# Substitutions in a minibinder against a DtxR-family repressor

The target is an iron (metal) dependent repressor of the DtxR family from Anaerotignum.

Target sequence: MKLQESGENYLETILILEKRNGIARSVDVATELGFSKPSVSRAVSILKEGGYVTIGNIGQLLLTDKGRQVAQNIYDRHCFIKECLMFLGVSPETAEADACRLEHVLSEETLSCMKAHYESHMAEQKS

Starting binder sequence: MSKRELARIYYEEGARAVRKKEKRKGKRSEKDDKLLAILLIKLFTYVPDGSEEQIKEAYKSFMEALKKS

The predicted pose of the binder on its target:
């Protein structure tokens, strides 16, 4: 089963909630993404079937190794794109919105090369 | 005008062009979003390491590709 952009957004959101609160619940995912409870329930079922998510002992959403790898990749892309935009002087609000949109469209290889370039350059850069 | 300011302006103009096309077509284009992301990458690279001419060329190439998509 092919993971779509919406599935990647769910996985990223689960990771963010886990980092922020120590726990990710379907109700919090629904709030974060602005989606209905039925839509979130359907998406979670698809992610469970695909091997990206499990349900924990108290009903929380847990990322599998597969799900975490995808979520971490998208999260890293988001942060990097946002940093690039803010570096150019784009406002934090606009940078966040645009990063959310653009994070799904570049290959992992391209982003890895850019990230390596960025880190090397920033280590040498004087402000 | 600094290279950073020029790059910001070109990025914002590029994003506006993608949004205008999206509105006209009635749907979001993943290909156009990819073009915009590539533009951002080039601008980000050229501000510290490139010239104003490379920044202008990145935008020109983006606009040409956007028209063809």
């Amino acid at each position: 089963m092919k993971l779509q952009e919406s599935g990647e957004n769910y996985l990223e959101t689960i990771l963010i909630l886990e980092k922020r609160n120590g726990i990710a619940r379907s109700v919090d995912v629904a709030t974060e993404l602005g989606f209905s409870k039925p839509s979130v329930s359907r998406a979670v079922s698809i992610l469970k079937e695909g091997g990206y998510v499990t349900i924990g002992n108290i009903g929380q959403l847990l990322l599998t190794d597969k799900g975490r790898q995808v979520a971490q990749n998208i999260y890293d892309r988001h942060c990097f794109i946002k940093e690039c935009l803010m570096f150019l002087g784009v406002s934090p609000e606009t940078a966040e919105a645009d990063a959310c949109r653009l994070e799904h469209v570049l290959s992992e290889e391209t982003l890895s090369c850019m990230k390596a370039h960025y880190e090397s350059h920033m280590a040498e850069q004087k402000s | 005008m600094s290279k950073r300011e020029l790059a910001r302006i070109y990025y914002e103009e590029g994003a506006r062009a993608v949004r205008k096309k999206e509105k006209r077509k009635g749907k979001r284009s993943e290909k156009d979003d990819k073009l915009l992301a590539i533009l951002l990458i080039k601008l980000f690279t050229y501000v510290p390491d490139g010239s104003e001419e490379q920044i202008k060329e990145a935008y020109k190439s983006f606009m040409e590709a956007l028209k063809k998509s």

All structures and binding changes are computational predictions, unconfirmed by measurement.

## Trial 1: R4F/Y11N

In binder helix 1, R4 touches target L88 and hydrogen-bonds to the F87 backbone, while Y11 rests against target L85 and hydrogen-bonds to D98. On evaluation, R4F/Y11N is predicted to hurt binding severely. The variant cannot be placed reliably on the target, so its contacts are unknown. Either substitution may remove an anchor.

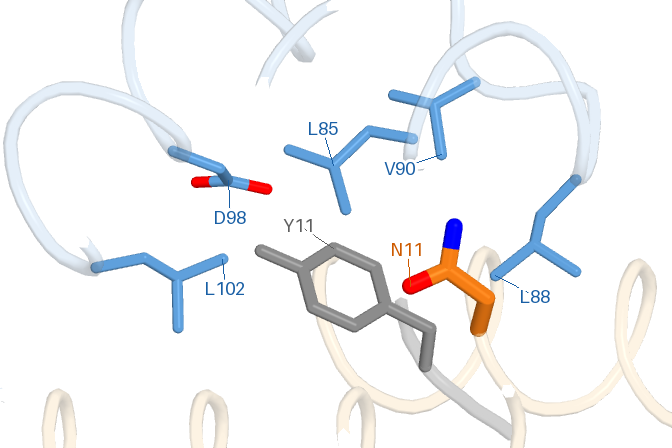
Binder Y11N near target L85 and D98, with the old side chain gray, the new one orange and target residues blue. Here and below, any dashes link polar atoms that lie close in one sampled model; the text follows the consensus of the predictions, so the two can differ.

## Trial 2: E22D/D33H

Binder E22 (helix 1) and D33 (helix 2) both form salt bridges with target R101. Computed against the parent sequence, E22D/D33H is negative for binding. The shorter D22 makes no lasting contact, H33 lies against target L102 and V105, and binder E30 also reaches V105. The added packing probably cannot compensate for losing both salt bridges.

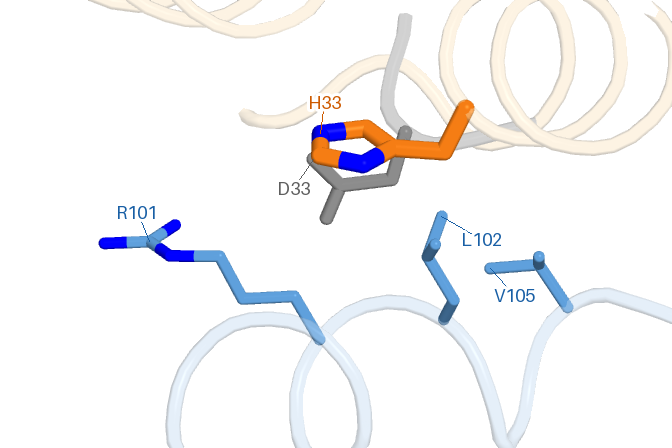
Binder D33H with target R101, L102 and V105.

## Trial 3: K25R/P48L

Binder K25 (helix 1) has no stable target contact, and P48 (helix 2) touches target H121. The predicted binding outcome for K25R/P48L, relative to the parent sequence, is a gain, and both substitutions are carried forward.

R25 remains unengaged. L48 fits against target F87, Y118 and H121, and its backbone hydrogen-bonds to H121, while binder D49 loses its bond to that residue. Leucine filling this aromatic patch is the likelier cause, although it is not tested alone.

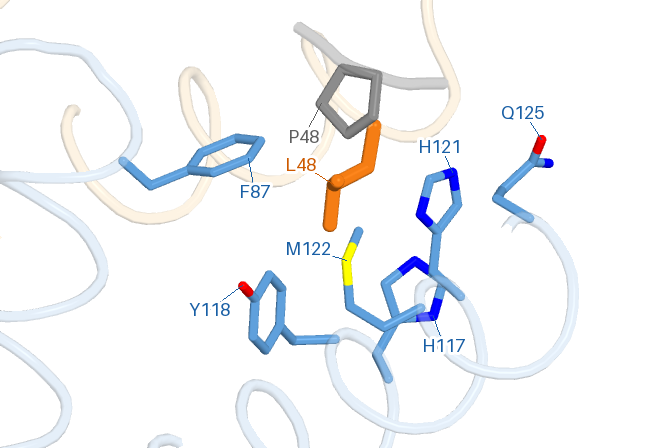
Binder P48L with target F87, H117, Y118 and H121.

## Trial 4: R8I/E12R

In binder helix 1, R8 lies along target L88, G89 and V90, and E12 grazes V90. R8I/E12R leaves the design a much weaker predicted binder. I8 keeps G89 and V90 but loses L88, and R12 finds no steady partner. Shorter reach at position 8 may contribute, but these modest changes do not explain so large a loss.

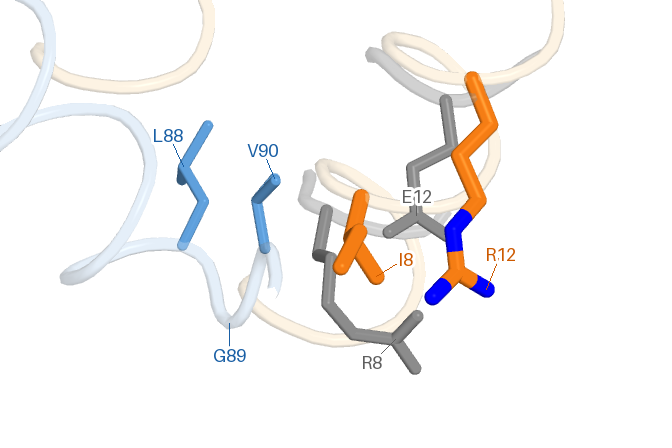
Binder R8I/E12R with target L88, G89 and V90.

## Trial 5: Y11S/R28E

Binder Y11 contacts target L85 and hydrogen-bonds to D98. R28, in the binder's loop, forms a salt bridge with target E5 and, despite their like charges, lies against target R101 and bonds to its backbone. Modelling indicates that Y11S/R28E greatly hurts binding. No dependable complex emerges. As in trial 1, tyrosine removal is a plausible cause, although the charge reversal could also matter.

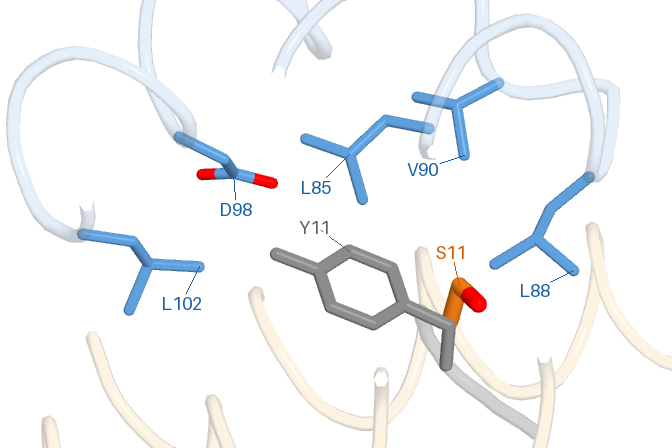
Binder Y11S with target L85, V90 and D98.

## Trial 6: D33E/D49S

In binder helix 2, D33 pairs with target R101 and D49 hydrogen-bonds to target H117. The computed comparison of D33E/D49S with the parent sequence is flat for binding, and neither substitution is kept. E33 preserves the salt bridge, while S49 only brushes H117, suggesting that this hydrogen bond contributes little.

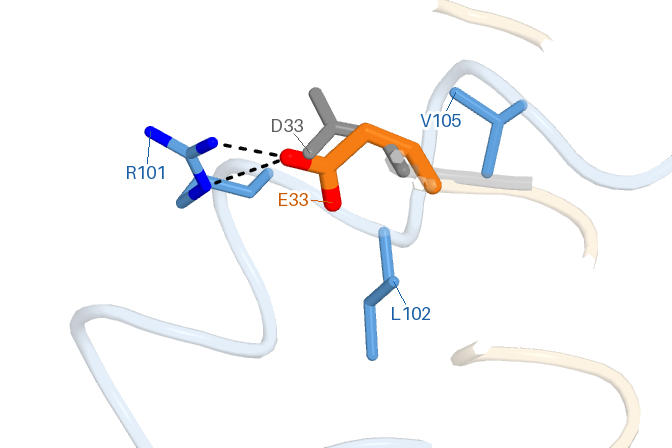
Binder D33E with target R101, L102 and V105.

## Trial 7: D33T/I41A

Binder D33 forms its salt bridge with target R101, and I41, farther along helix 2, touches target L106 and M114. Against the parent sequence, the predicted outcome for D33T/I41A is a gain in binding, and both substitutions are retained.

T33 hydrogen-bonds to R101 and touches target V105, while A41 keeps M114. Binder L36, F44 and T45 gain contacts with target L102, M114 and H117, respectively, although binder L48 loses its backbone bond to H121. A smaller residue at 41 may let the helix settle closer, and threonine suits a site that is both polar and hydrophobic. Their contributions cannot be separated.

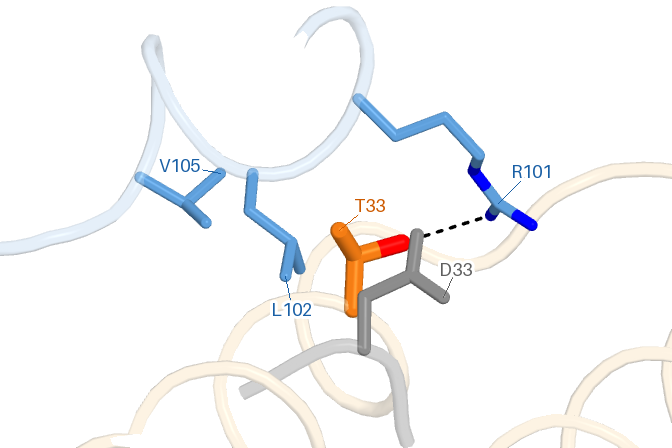
Binder D33T with target R101, L102 and V105.

## Trial 8: R24E/R28P

Binder R24 (helix 1) has no persistent partner, and loop residue R28 now lies only against target R101. R24E/R28P leaves the design an about equally good predicted binder, and the parent sequence stands. Neither new residue engages the target. R28 appears dispensable here, perhaps because relief of charge repulsion offsets the lost packing.

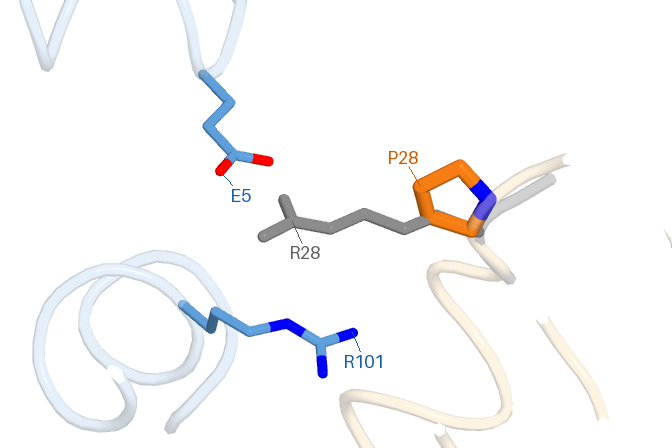
Binder R28P with target E5 and R101.

## Trial 9: R8E/L48V

Binder R8 spans target L88, G89 and V90, and L48 contacts target F87, H117, Y118 and H121. When evaluated, R8E/L48V hurts predicted binding. E8 no longer reaches V90, and V48 no longer reaches Y118. Both side chains are shorter, so reduced coverage of either hydrophobic surface could account for the result.

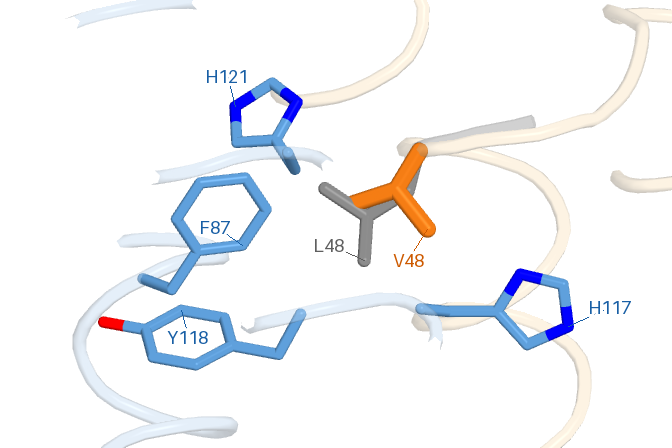
Binder L48V with target F87, H117, Y118 and H121.

## Trial 10: F44R/D49V

In binder helix 2, F44 sits among target C84, F87, M114 and Y118, and D49 hydrogen-bonds to target H117. Computed against the parent sequence, F44R/D49V has a negative effect on binding.

R44 keeps only C84 and F87, and V49 shifts to target H121. Binder L40 gains C84, but T45 and L48 lose H117, and V47 loses target L88. Placing a charge in a hydrophobic pocket is probably costly, though D49V may share responsibility.

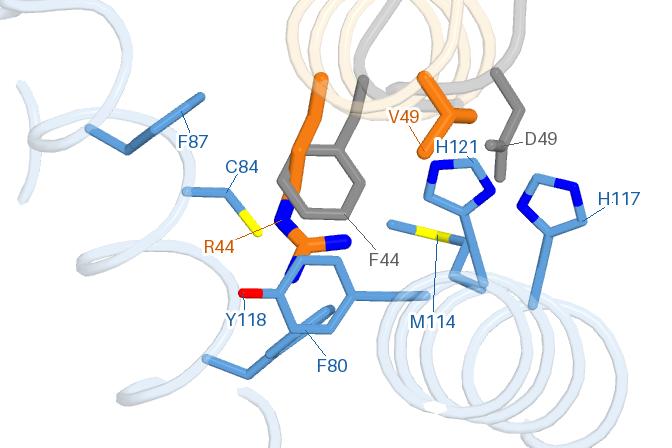
Binder F44R/D49V with target C84, F87, M114, H117, Y118 and H121.

## Trial 11: E30D/D49S

In binder helix 2, E30 skims target V105, while D49 touches and hydrogen-bonds to target H117. The modelled binding outcome for E30D/D49S is essentially no change, and the parent sequence is kept. D30 has no regular contact, and S49 maintains the hydrogen bond. Together with trial 6, this suggests that position 49 does not need a charge.

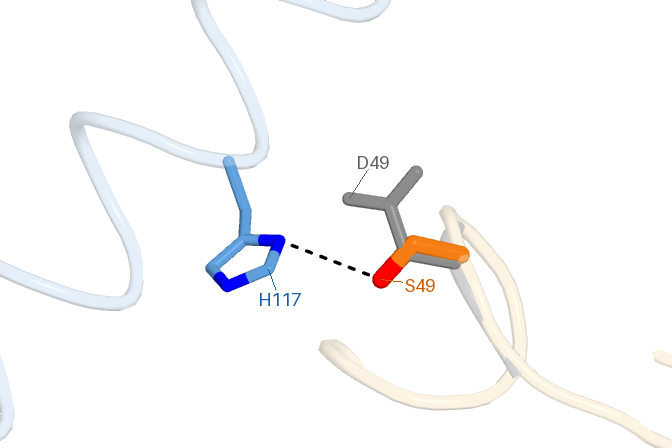
Binder D49S with target H117.

## Trial 12: A37L/F44A

Binder A37 (helix 2) touches target L106, and F44 occupies the pocket of target C84, F87, M114 and Y118. A37L/F44A is expected to leave the design a far weaker binder.

L37 still meets L106, but A44 scarcely reaches target F87 and L88. Binder T33 loses its bond to target R101, and V47 and L48 lose target L88 and H117, respectively. New contacts from binder L40 to C84 and D49 to target H121 do not compensate. The emptied pocket is the likeliest cause, though bulk at 37 may also displace the helix.

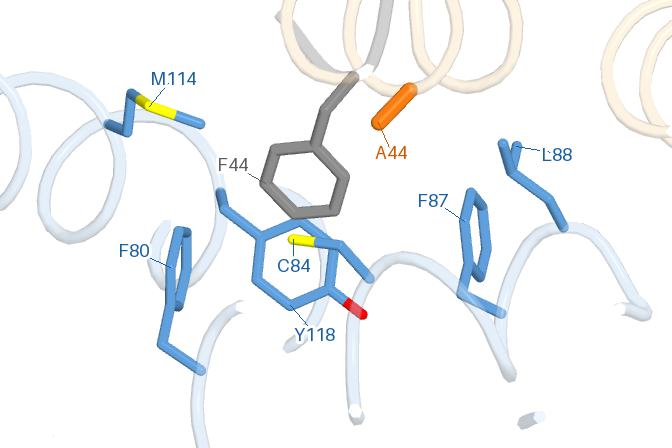
Binder F44A with target C84, F87, L88, M114 and Y118.

## Trial 13: K34T/A37D

In binder helix 2, K34 rests on target V105 and A37 on target L106. Evaluation of K34T/A37D predicts that it hurts binding. T34 retains V105, while D37 touches target L102 and L106 and hydrogen-bonds to the L106 backbone. Stripping water from a carboxylate between leucines may cost more than the new bond returns, although K34T could contribute.

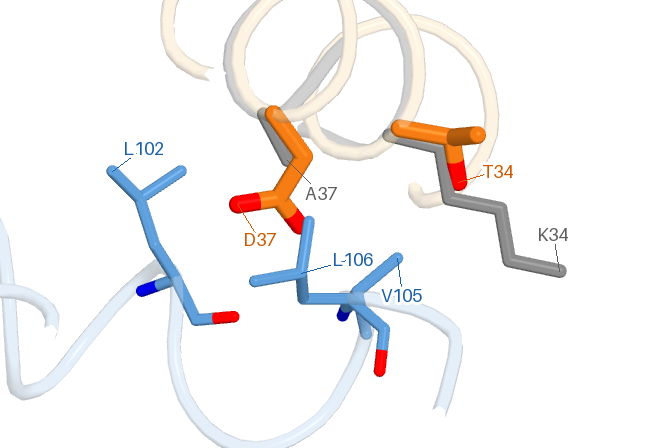
Binder K34T/A37D with target L102, V105 and L106.

## Trial 14: R28N/A41F

Binder R28 lies against target R101, and A41 against target M114. The computed result for R28N/A41F versus the parent sequence is negative for binding. N28 disengages, while F41 touches target T110 as well as M114. Since R28 is replaceable in trial 8, the ring at 41 is the likelier cause, perhaps propping the helix away from the target.

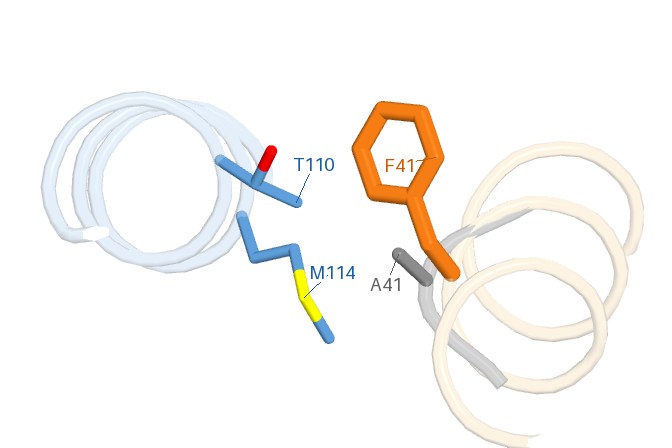
Binder A41F with target T110 and M114.

## Trial 15: Y11K/A41L

Binder Y11 contacts target L85 and hydrogen-bonds to D98, and A41 touches target M114. Relative to the parent sequence, the predicted binding outcome for Y11K/A41L is a large loss. The binder's placement is uncertain, as with every other Y11 replacement. Lysine could in principle pair with D98, but probably cannot reproduce the ring's packing. A41L may add to the loss.

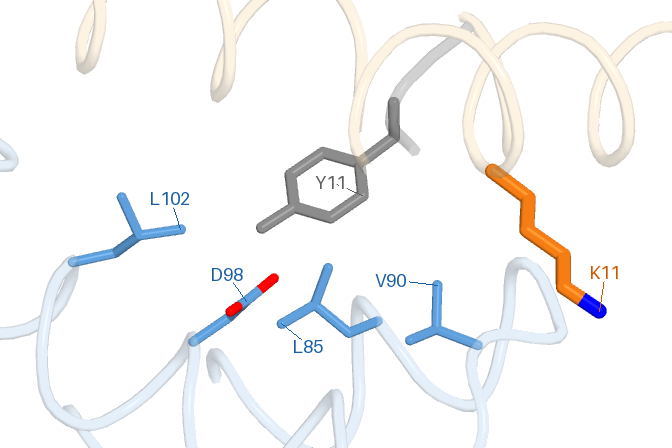
Binder Y11K, overlaid on the pose of the parent sequence, with target L85, V90, D98 and L102.

## Trial 16: F44W/L48V

Binder F44 and L48 share target F87 and Y118, with F44 also meeting C84 and M114, and L48 meeting H117 and H121. F44W/L48V leaves the design a weaker binder in the model.

W44 keeps its pocket contacts and adds a hydrogen bond to the M114 backbone, whereas V48 loses F87 and Y118. L48V also accompanies the loss in trial 9, suggesting that valine is too short, but crowding by tryptophan is not excluded.

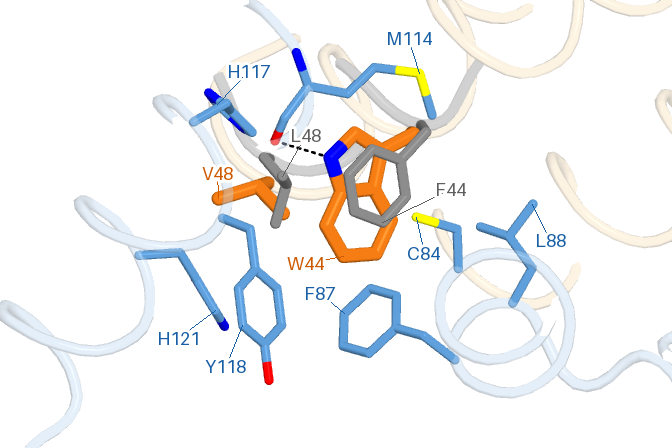
Binder F44W/L48V with target C84, F87, M114, H117, Y118 and H121.

## Trial 17: A41L/D49P

Binder A41 contacts target M114, and D49 hydrogen-bonds to target H117. On evaluation, A41L/D49P sharply reduces predicted binding. L41 adds target L106, P49 loses H117 and only grazes H121, and binder V47 loses target L88. Renewed bulk at 41 may hinder close approach, and proline, lacking a backbone NH, may distort helix 2.

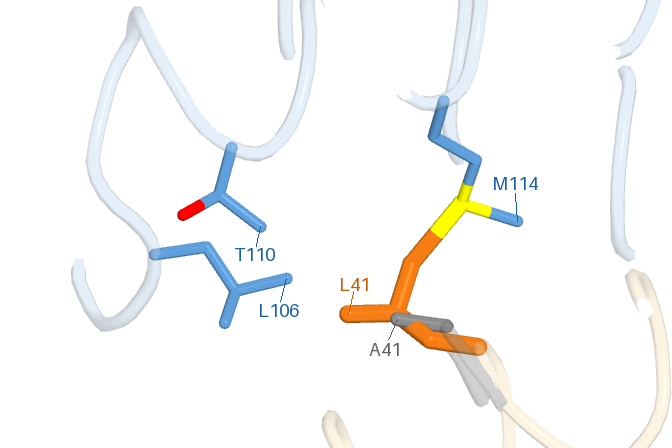
Binder A41L with target L106, T110 and M114.

## Final design and target preferences

The best design, from trial 7, carries K25R/D33T/I41A/P48L. It has a confidently modelled interface and is predicted to bind far better than the starting design.

Final binder sequence: MSKRELARIYYEEGARAVRKKEKRRGKRSEKDTKLLAILLAKLFTYVLDGSEEQIKEAYKSFMEALKKS

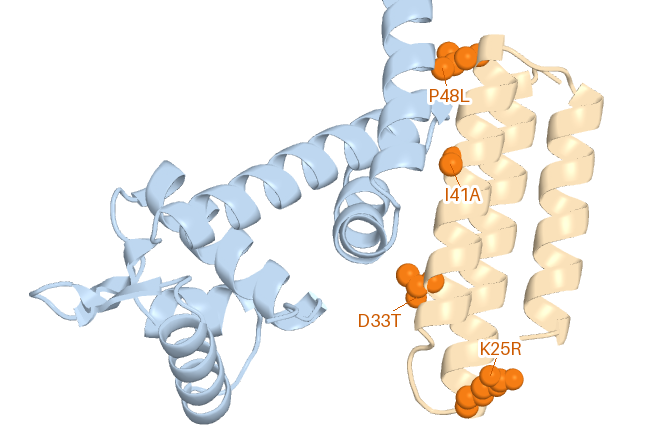
The final complex, with the target pale blue, the binder pale orange and side chains that differ from the start as orange spheres.

Because substitutions are tested in pairs, preferences at single positions are inferences. The predictions favor tyrosine at binder position 11, against target L85 and D98, and phenylalanine at 44 with leucine at 48, covering the surface around target F87 and Y118. They also favor alanine at 37 and 41, facing target L106 and M114, the long arginine at 8 along target L88 to V90, and polar partners for target R101, such as binder E22 and T33. Binder positions 24, 28 and 30 appear more permissive, and 49 accepts serine.

The predictions disfavor replacing binder Y11, shrinking or charging F44, shortening L48, adding bulk at 37 or 41, burying an acid at 37, and placing valine or proline at 49. Extra contacts alone are no guide: several variants gain them and still lose predicted binding.